Antibody variants against sulfurtransferase TusA

The target was sulfurtransferase TusA: MEREIGKPDLEFDARGMKCPMPVIKARKYLDQLKTGQILLILADDPGAKKDFPAFCSQTGHELIASQEENGVFKFYIRKR

The starting antibody Fv, with VH and VL each numbered sequentially, was: VH: QVQLQQSGPRLVRPSQTLSLTCAISGDSITNYESGWSWIRQSPSRGLEWLGRTFYVTGWKNDYAVSVKSRITVNPDTSRNQFTLQLNSVTPEDTALYYCARDKYSDSESNSVTLDYWGQGTLVTVSS VL: QSALTQPASVSGSPGQSITISCTGTSSDGGRLGVVNWYQQHPDKAPKVLLYEDSKRASGVSSRFSGSKSGNTASLTISGLQAEDQADYHCSSGPGPTITVFGGGTKLTVL

Structure prediction before any mutation:
Amino acid sequence: MEREIGKPDLEFDARGMKCPMPVIKARKYLDQLKTGQILLILADDPGAKKDFPAFCSQTGHELIASQEENGVFKFYIRKR
Amino acid sequence: QVQLQQSGPRLVRPSQTLSLTCAISGDSITNYESGWSWIRQSPSRGLEWLGRTFYVTGWKNDYAVSVKSRITVNPDTSRNQFTLQLNSVTPEDTALYYCARDKYSDSESNSVTLDYWGQGTLVTVSS
Amino acid sequence: QSALTQPASVSGSPGQSITISCTGTSSDGGRLGVVNWYQQHPDKAPKVLLYEDSKRASGVSSRFSGSKSGNTASLTISGLQAEDQADYHCSSGPGPTITVFGGGTKLTVL
């Protein structure tokens, strides 16, 4: 649950970006993190709702939580 | 060294489908940081980007509005190639066709660069 | 008609500097995005020269420089040499989904 996540170790604002840029850059940010650290991503591309869960499934990173508010999506991803 | 090698017929009759293939060496078609585009060039219209295929979490495409109803760009991962199909061609589709690699920016910019190009294939659409 | 405007031709003498412009048109909302420049010699494929407005591609001479101000990008070639005789194309787009090209500029070295 989000309340048990704590503060993310890194935040990436991908609002205004379109597929594939949010995922490409998120991968680069996750490469900077150590196992267990958390990346928060902000996105507004509707494709992100499918892209980030699929990205996590394919890479093994854990999608801890996702939220949507007023067209802005938040993804909390734990580095494997 | 990345290389793009094009193949396909040089003469196509009006109303038929133009088909070209671009073979990739020195990179993988599934490289997350790259996309794969087709561009054409004619004396009257200059360079004209047509469309791309790219792999993110599955295969996706972007197409130029001018050809969107007639174009398909398909990957072939087993052969490390991608193809252009342009349906219902007319003489106005006569052009020099290029494939190219899209390189996505490493910086904060939201940009794409066509950093490797195929050798070009002149396709004539005529009776 | 191209969405980006370039002069059809430019000429210069060896050793001089020349500038090629690339301007967004009102049909693209009048705003120029991130600009790339390509050099194309006769019967050859284009080759990337500059990307992200001003960054030089690998192996490109520092005689080539780029800038952007408002809705106009510029390619400057200093110390003009005979082998610089080529066509030059700018490209831009609102991001990775759409790419548009200028009409191209033929550079003649006198």
């Amino acid at each position: 649950m989000e309340r048990e996540i704590g503060k993310p170790d890194l935040e990436f604002d991908a609002r205004g970006m379109k597929c594939p840029m949010p995922v490409i850059k998120a991968r680069k940010y996750l490469d900077q993190l150590k196992t267990g650290q958390i990346l928060l991503i902000l996105a507004d591309d509707p494709g992100a709702k499918k892209d980030f869960p699929a990205f996590c499934s394919q890479t093994g990173h854990e999608l801890i939580a996702s939220q949507e508010e007023n067209g802005v999506f938040k993804f909390y991803i734990r580095k494997r | 060294q990345v290389q793009l090698q094009q193949s396909g017929p040089r003469l196509v009759r009006p109303s038929q489908t133009l088909s070209l293939t671009c073979a990739i060496s020195g990179d993988s078609i599934t490289n997350y940081e790259s996309g794969w585009s087709w561009i054409r060039q004619s004396p009257s219209r200059g360079l004209e980007w047509l469309g791309r295929t790219f792999y993110v979490t599955g295969w996706k495409n972007d197409y130029a509005v001018s050809v969107k109803s007639r174009i398909t760009v398909n990957p072939d991962t087993s052969r490390n190639q991608f193809t252009l199909q342009l349906n219902s061609v007319t003489p106005e589709d006569t052009a020099l066709y290029y494939c190219a690699r899209d390189k996505y920016s490493d910086s904060e910019s939201n940009s794409v660069t066509l950093d490797y190009w195929g050798q070009g294939t002149l396709v004539t659409v005529s009776s | 008609q191209s969405a980006l405007t370039q002069p059809a031709s430019v000429s210069g003498s060896p050793g001089q500097s020349i500038t090629i412009s690339c301007t967004g048109t009102s049909s693209d909302g009048g705003r120029l995005g991130v600009v790339n420049w390509y050099q194309q010699h006769p019967d050859k494929a284009p080759k990337v020269l500059l990307y992200e407005d001003s960054k030089r591609a690998s192996g490109v001479s520092s005689r080539f420089s780029g800038s952007k101000s408002g809705n106009t990008a510029s390619l400057t070639i200093s110390g003009l040499q005979a082998e610089d005789q080529a066509d030059y194309h700018c490209s831009s787009g609102p991001g990775p989904t759409i790419t548009v090209f200028g009409g191209g500029t033929k550079l003649t070295v006198l």

All structures and outcomes described here were predicted by computation, and none was measured.

The first mutant combined Y to I at position 104 and N to W at position 110, both in VH CDR-H3, and was predicted to bind worse than the start. VH Y104 had covered target P20, M21 and I24, whereas isoleucine reached only I24. VH W110 lay against target M17, M21 and K25, but apparently did not compensate. The start remained the parent sequence.

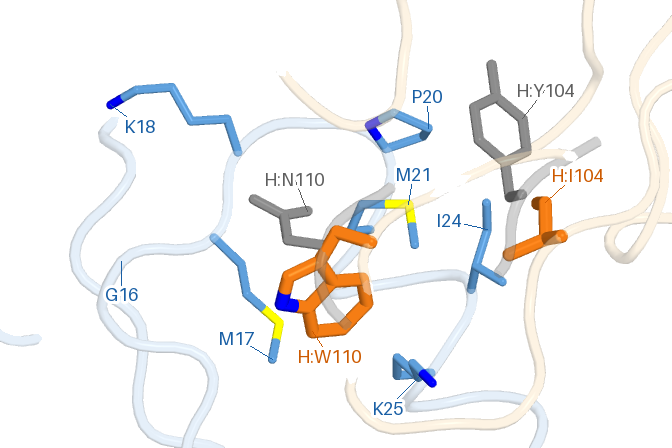
VH Y to I at position 104 and N to W at position 110, with old side chains gray, new ones orange and target residues, including M17, P20, M21, I24 and K25, blue. The close-ups each come from a single predicted structure, whose polar contacts are dashed; some don't hold up in repeat predictions, and the text doesn't count them.

Replacing D with N at VH position 106, in CDR-H3, left predicted binding about the same. The neutral amide gave up a salt bridge to target K28, suggesting that this charge pair contributed little. The parent sequence kept its aspartate.

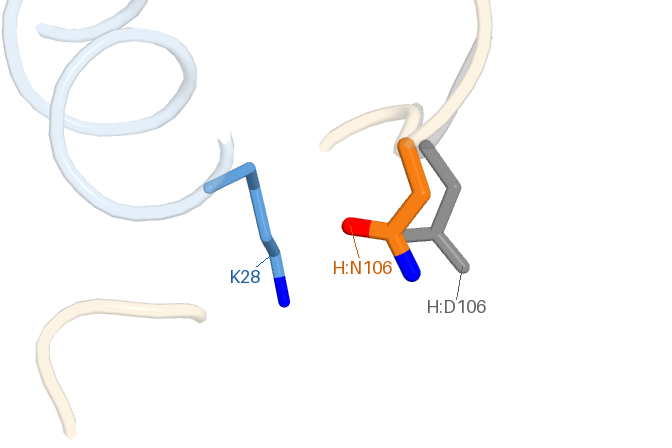
VH D to N at position 106, beside target K28.

P to V at VL position 96, in CDR-L3, was computed to be favorable and was carried forward. Proline had contacted target P20 and M21, while valine rested on M21 alone. Elsewhere, VH S105 lost its backbone hydrogen bond to target K25, and VH D106 its salt bridge to K28. A branched hydrophobic side chain may suit the methionine, but the contacts did not readily explain the gain.

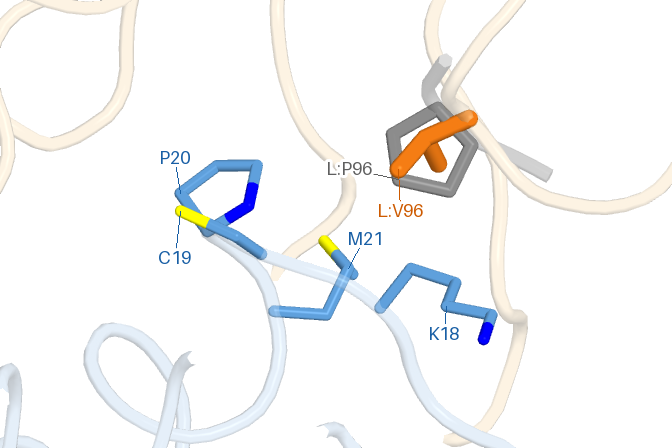
VL P to V at position 96, with target K18, C19, P20 and M21.

In VH CDR-H2, F to Y at position 54 together with Y to F at position 55 scored below the parent sequence and was dropped. VH Y54 kept the contact with target P20 but lost C19, and VH F55 no longer grazed target Q58. Renewed contacts with target K25 and K28 did not rescue the pair. An added hydroxyl may fit poorly beside the largely nonpolar C19 and P20.

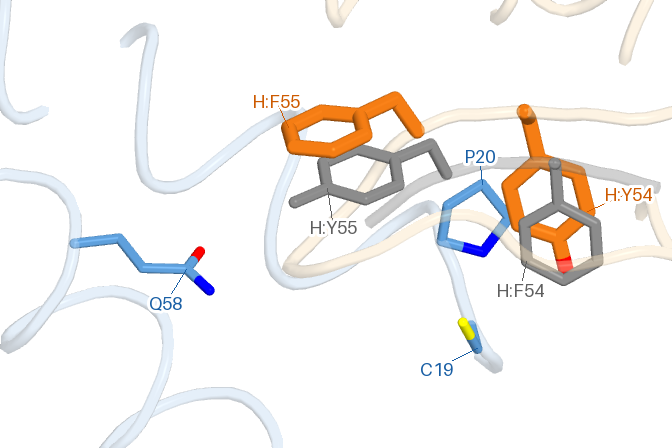
VH F to Y at position 54 and Y to F at position 55, near target C19, P20 and Q58.

The next mutant paired E to L at VH position 33, in CDR-H1, with G to S at VH position 58, in CDR-H2. It was expected to enhance affinity and became the parent sequence. Glutamate had only brushed target I24, whereas leucine packed against it, a natural match of aliphatic groups. VH Y32 also reached I24, and VH S109 gained a backbone hydrogen bond to target K25. Neither residue at VH position 58 made steady contact, though its share in the gain could not be separated.

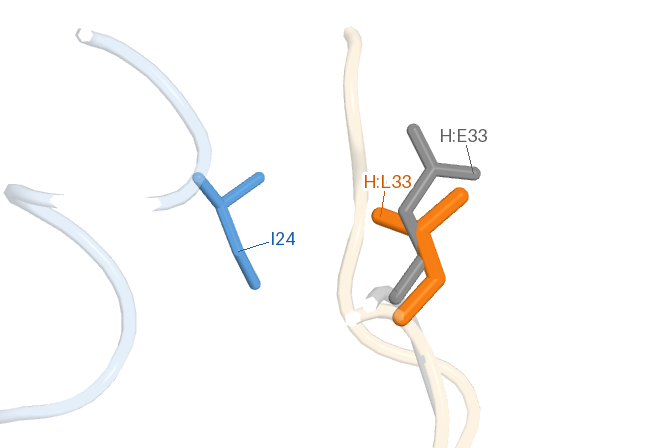
VH E to L at position 33, next to target I24.

Y to N at VH position 104 was predicted to destabilize the complex greatly and was rejected. The small, polar asparagine retained target I24 but lost P20 and M21. Contacts of VH L33, V56 and S109 with target I24, C19 and K25, respectively, also disappeared. As with isoleucine earlier, the likely problem was removal of a ring broad enough to span the hydrophobic patch.

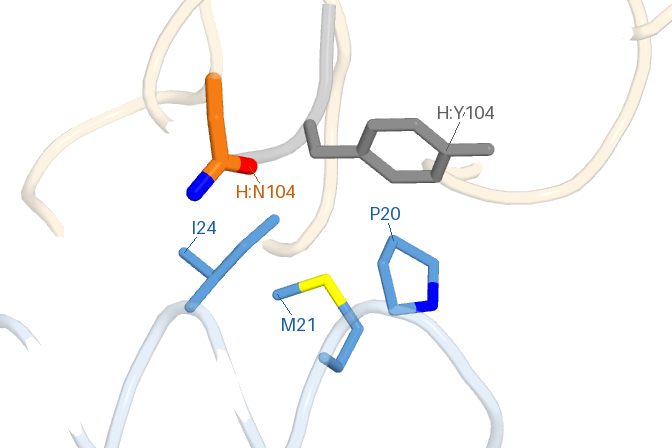
VH Y to N at position 104, facing target P20, M21 and I24.

With S to D at VH position 109, in CDR-H3, the mutant scored about level with the parent sequence and was not kept. The backbone hydrogen bond to target K25 gave way to marginal contact with M21 and K25. Placing an acid near a lysine was not enough to produce a salt bridge.

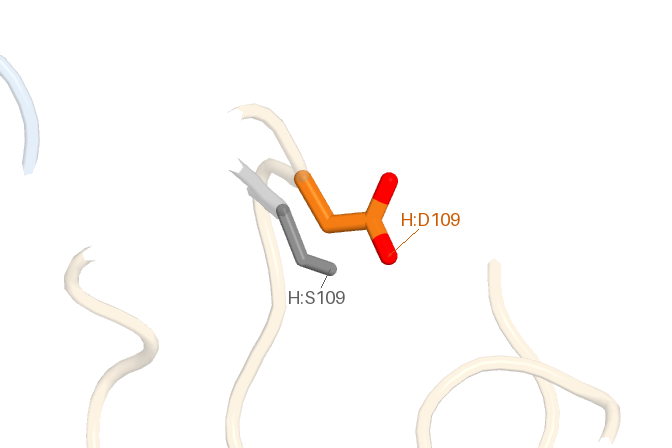
VH S to D at position 109, with no target residue near enough to show.

Two VH replacements, F to N at position 54 in CDR-H2 and S to D at position 107 in CDR-H3, were jointly computed to be unfavorable and were discarded. VH N54 only skimmed target C19 and P20, where phenylalanine had packed, while VH D107 preserved the backbone hydrogen bond to target K25. VH Y32 and V56 gained contacts, but VH K60 lost its salt bridge to target D51. Loss of the ring was a plausible cause, though it was not isolated.

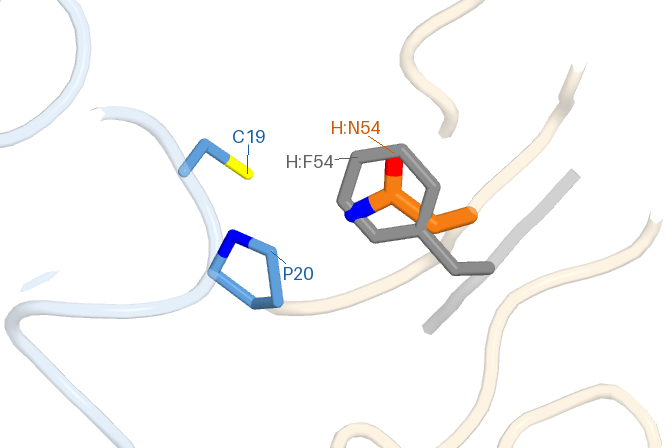
VH F to N at position 54, alongside target C19 and P20.

S to T at VH position 107 plus V to K at VL position 96 was expected to reduce affinity, so the parent sequence stood. Threonine maintained the backbone hydrogen bond to target K25. Lysine abandoned valine's packing on target M21 and scarcely reached M17, suggesting that a long, charged side chain was a poor match for this nonpolar spot.

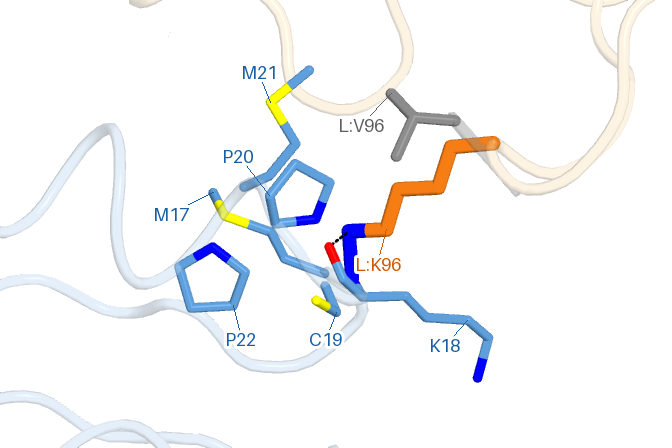
VL V to K at position 96, with the target stretch from M17 to P22.

E to W at VH position 108, in CDR-H3, left predicted binding essentially unchanged. Glutamate had made glancing contact with target K25 and Y29, and tryptophan settled against Y29. The new aromatic contact brought no evident benefit and was not retained.

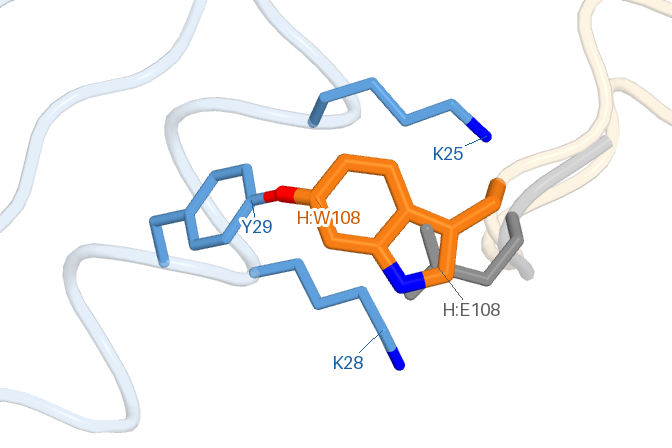
VH E to W at position 108, near target K25, K28 and Y29.

L to I at VH position 33 was computed to be neutral, and leucine stayed. Both isomers packed against target I24, so hydrophobic character seemed to matter more here than the location of the branch.

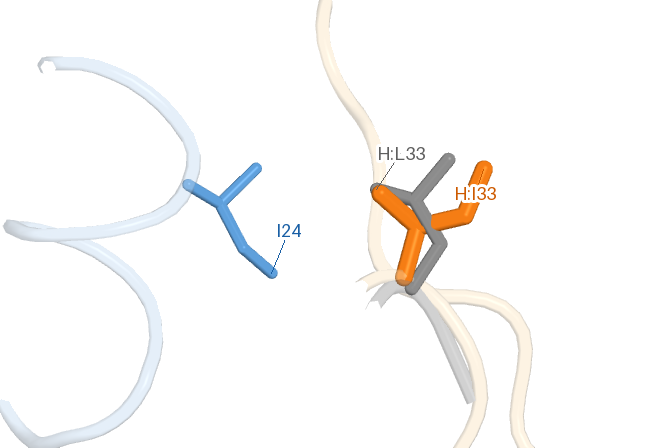
VH L to I at position 33, beside target I24.

G to D at VL position 95, in CDR-L3, was predicted to stabilize the complex and entered the parent sequence. Glycine had made no lasting contact, whereas aspartate lay against target K18, as VL T97 now did too. Opposite charges may have helped, although the modelled contact was packing rather than a salt bridge.

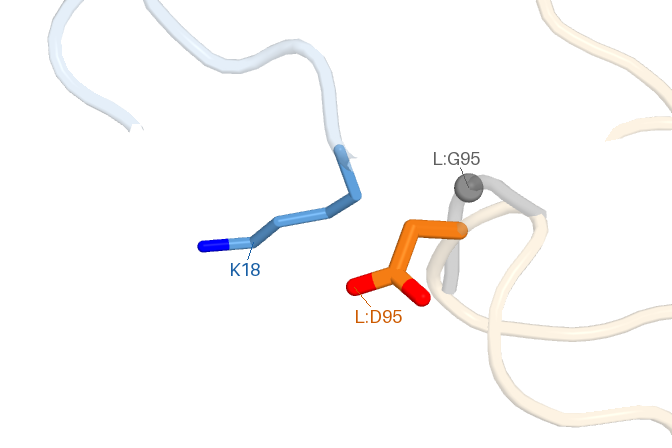
VL G to D at position 95, next to target K18.

The mutant carrying V to Q at VH position 56, in CDR-H2, scored on a par with the parent sequence and was set aside. Glutamine covered target C19, P20 and V23 as valine had, perhaps through its methylene groups. Neighboring VH T57 lost its hydrogen bond and packing with target D51 at no apparent net cost.

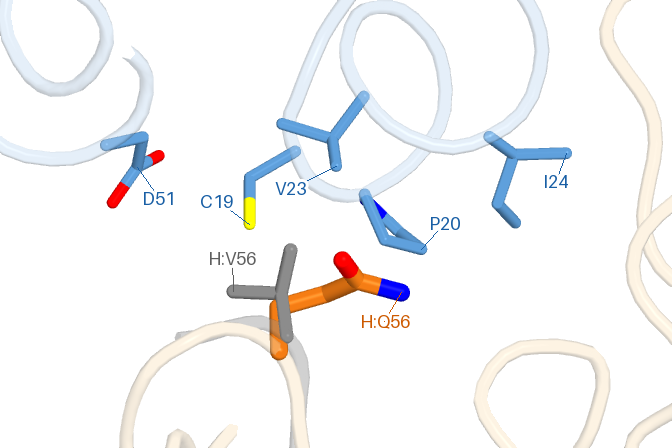
VH V to Q at position 56, among target C19, P20, V23, I24 and D51.

V to D at VH position 56 made little difference to expected affinity, and valine remained. Aspartate kept target P20, lost C19 and V23, and sat close to the like charge of D51. Such changes would usually be costly, and the contacts did not explain why they were tolerated.

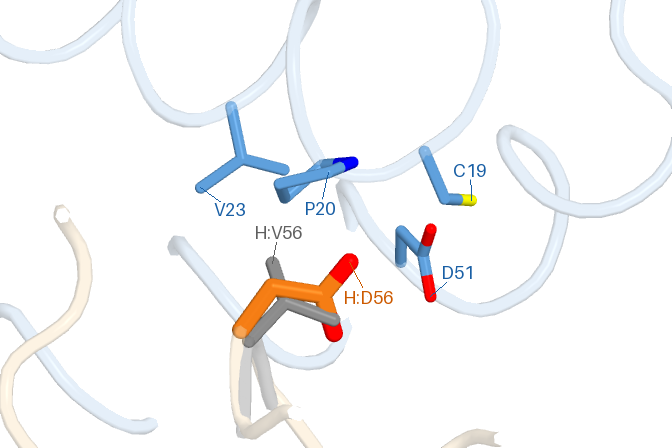
VH V to D at position 56, with target C19, P20, V23 and D51.

For S to M at VH position 109, the computed effect was neutral, and the parent sequence kept its serine. Both residues made a backbone hydrogen bond to target K25, and the longer methionine found no additional packing. Together with the earlier aspartate replacement, this suggested that the side chain here mattered little.

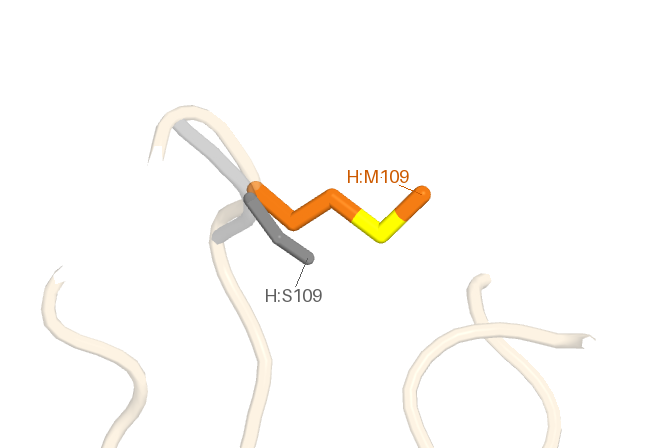
VH S to M at position 109, with no target residue close enough to appear.

On its own, Y to F at VH position 55 was predicted to bind about as well as the parent sequence and was not adopted. Only a faint contact with target Q58 vanished. This pointed to tyrosine at VH position 54 as the liability in the earlier pair, although the parent sequence had since changed.

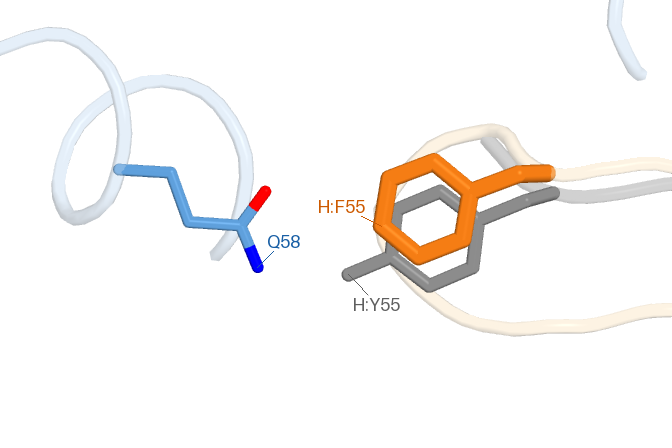
VH Y to F at position 55, near target Q58.

Combining V to K at VH position 56 with D to Q at VL position 95 was computed to be strongly unfavorable, and neither was kept. VH K56 contacted target P20 and I24 but left C19 and V23. VL Q95 still lay against target K18, now without a negative charge. Both replacements made the binder more positive opposite a lysine-rich surface, which may explain the drop, but their effects were not separated.

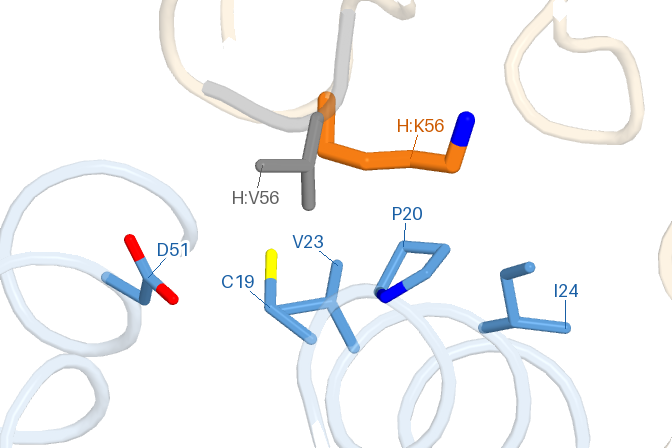
VH V to K at position 56, with target C19, P20, V23, I24 and D51.

The best design overall was predicted to bind far better than the start. It carried E to L at position 33 and G to S at position 58 in VH, with G to D at position 95 and P to V at position 96 in VL.

Its sequence was: VH: QVQLQQSGPRLVRPSQTLSLTCAISGDSITNYLSGWSWIRQSPSRGLEWLGRTFYVTSWKNDYAVSVKSRITVNPDTSRNQFTLQLNSVTPEDTALYYCARDKYSDSESNSVTLDYWGQGTLVTVSS VL: QSALTQPASVSGSPGQSITISCTGTSSDGGRLGVVNWYQQHPDKAPKVLLYEDSKRASGVSSRFSGSKSGNTASLTISGLQAEDQADYHCSSGPDVTITVFGGGTKLTVL

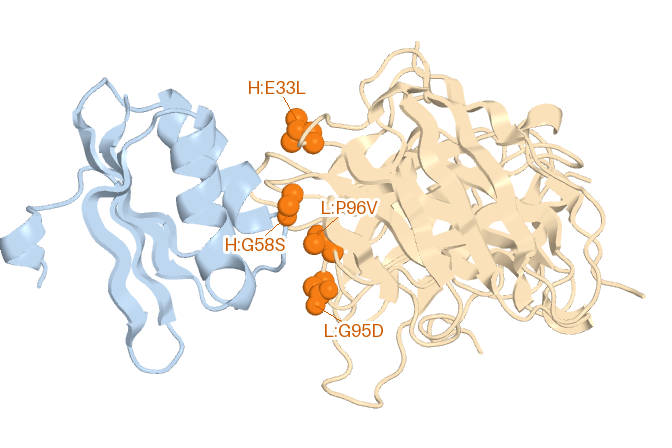
The final complex, with the target pale blue, the binder pale orange and side chains that differ from the start as orange spheres.

The predictions favored a binder that covered the nonpolar patch formed by target C19, P20, M21, V23 and I24. That meant aromatic rings at VH Y104 and F54, leucine or isoleucine at VH position 33, and valine at VL position 96. Around this core, they favored aspartate at VL position 95 beside target K18, while VH T57 and K60 engaged target D51 and CDR-H3 made backbone hydrogen bonds to target K25 and K28. VH positions 55, 56, 106, 108 and 109 tolerated the single replacements tried without improving. The clearest thing to avoid was losing the ring at VH position 104. Paired replacements also argued, less directly, against more polar side chains at VH position 54, lysine at VL position 96, and lysine at VH position 56 combined with loss of the acid facing target K18.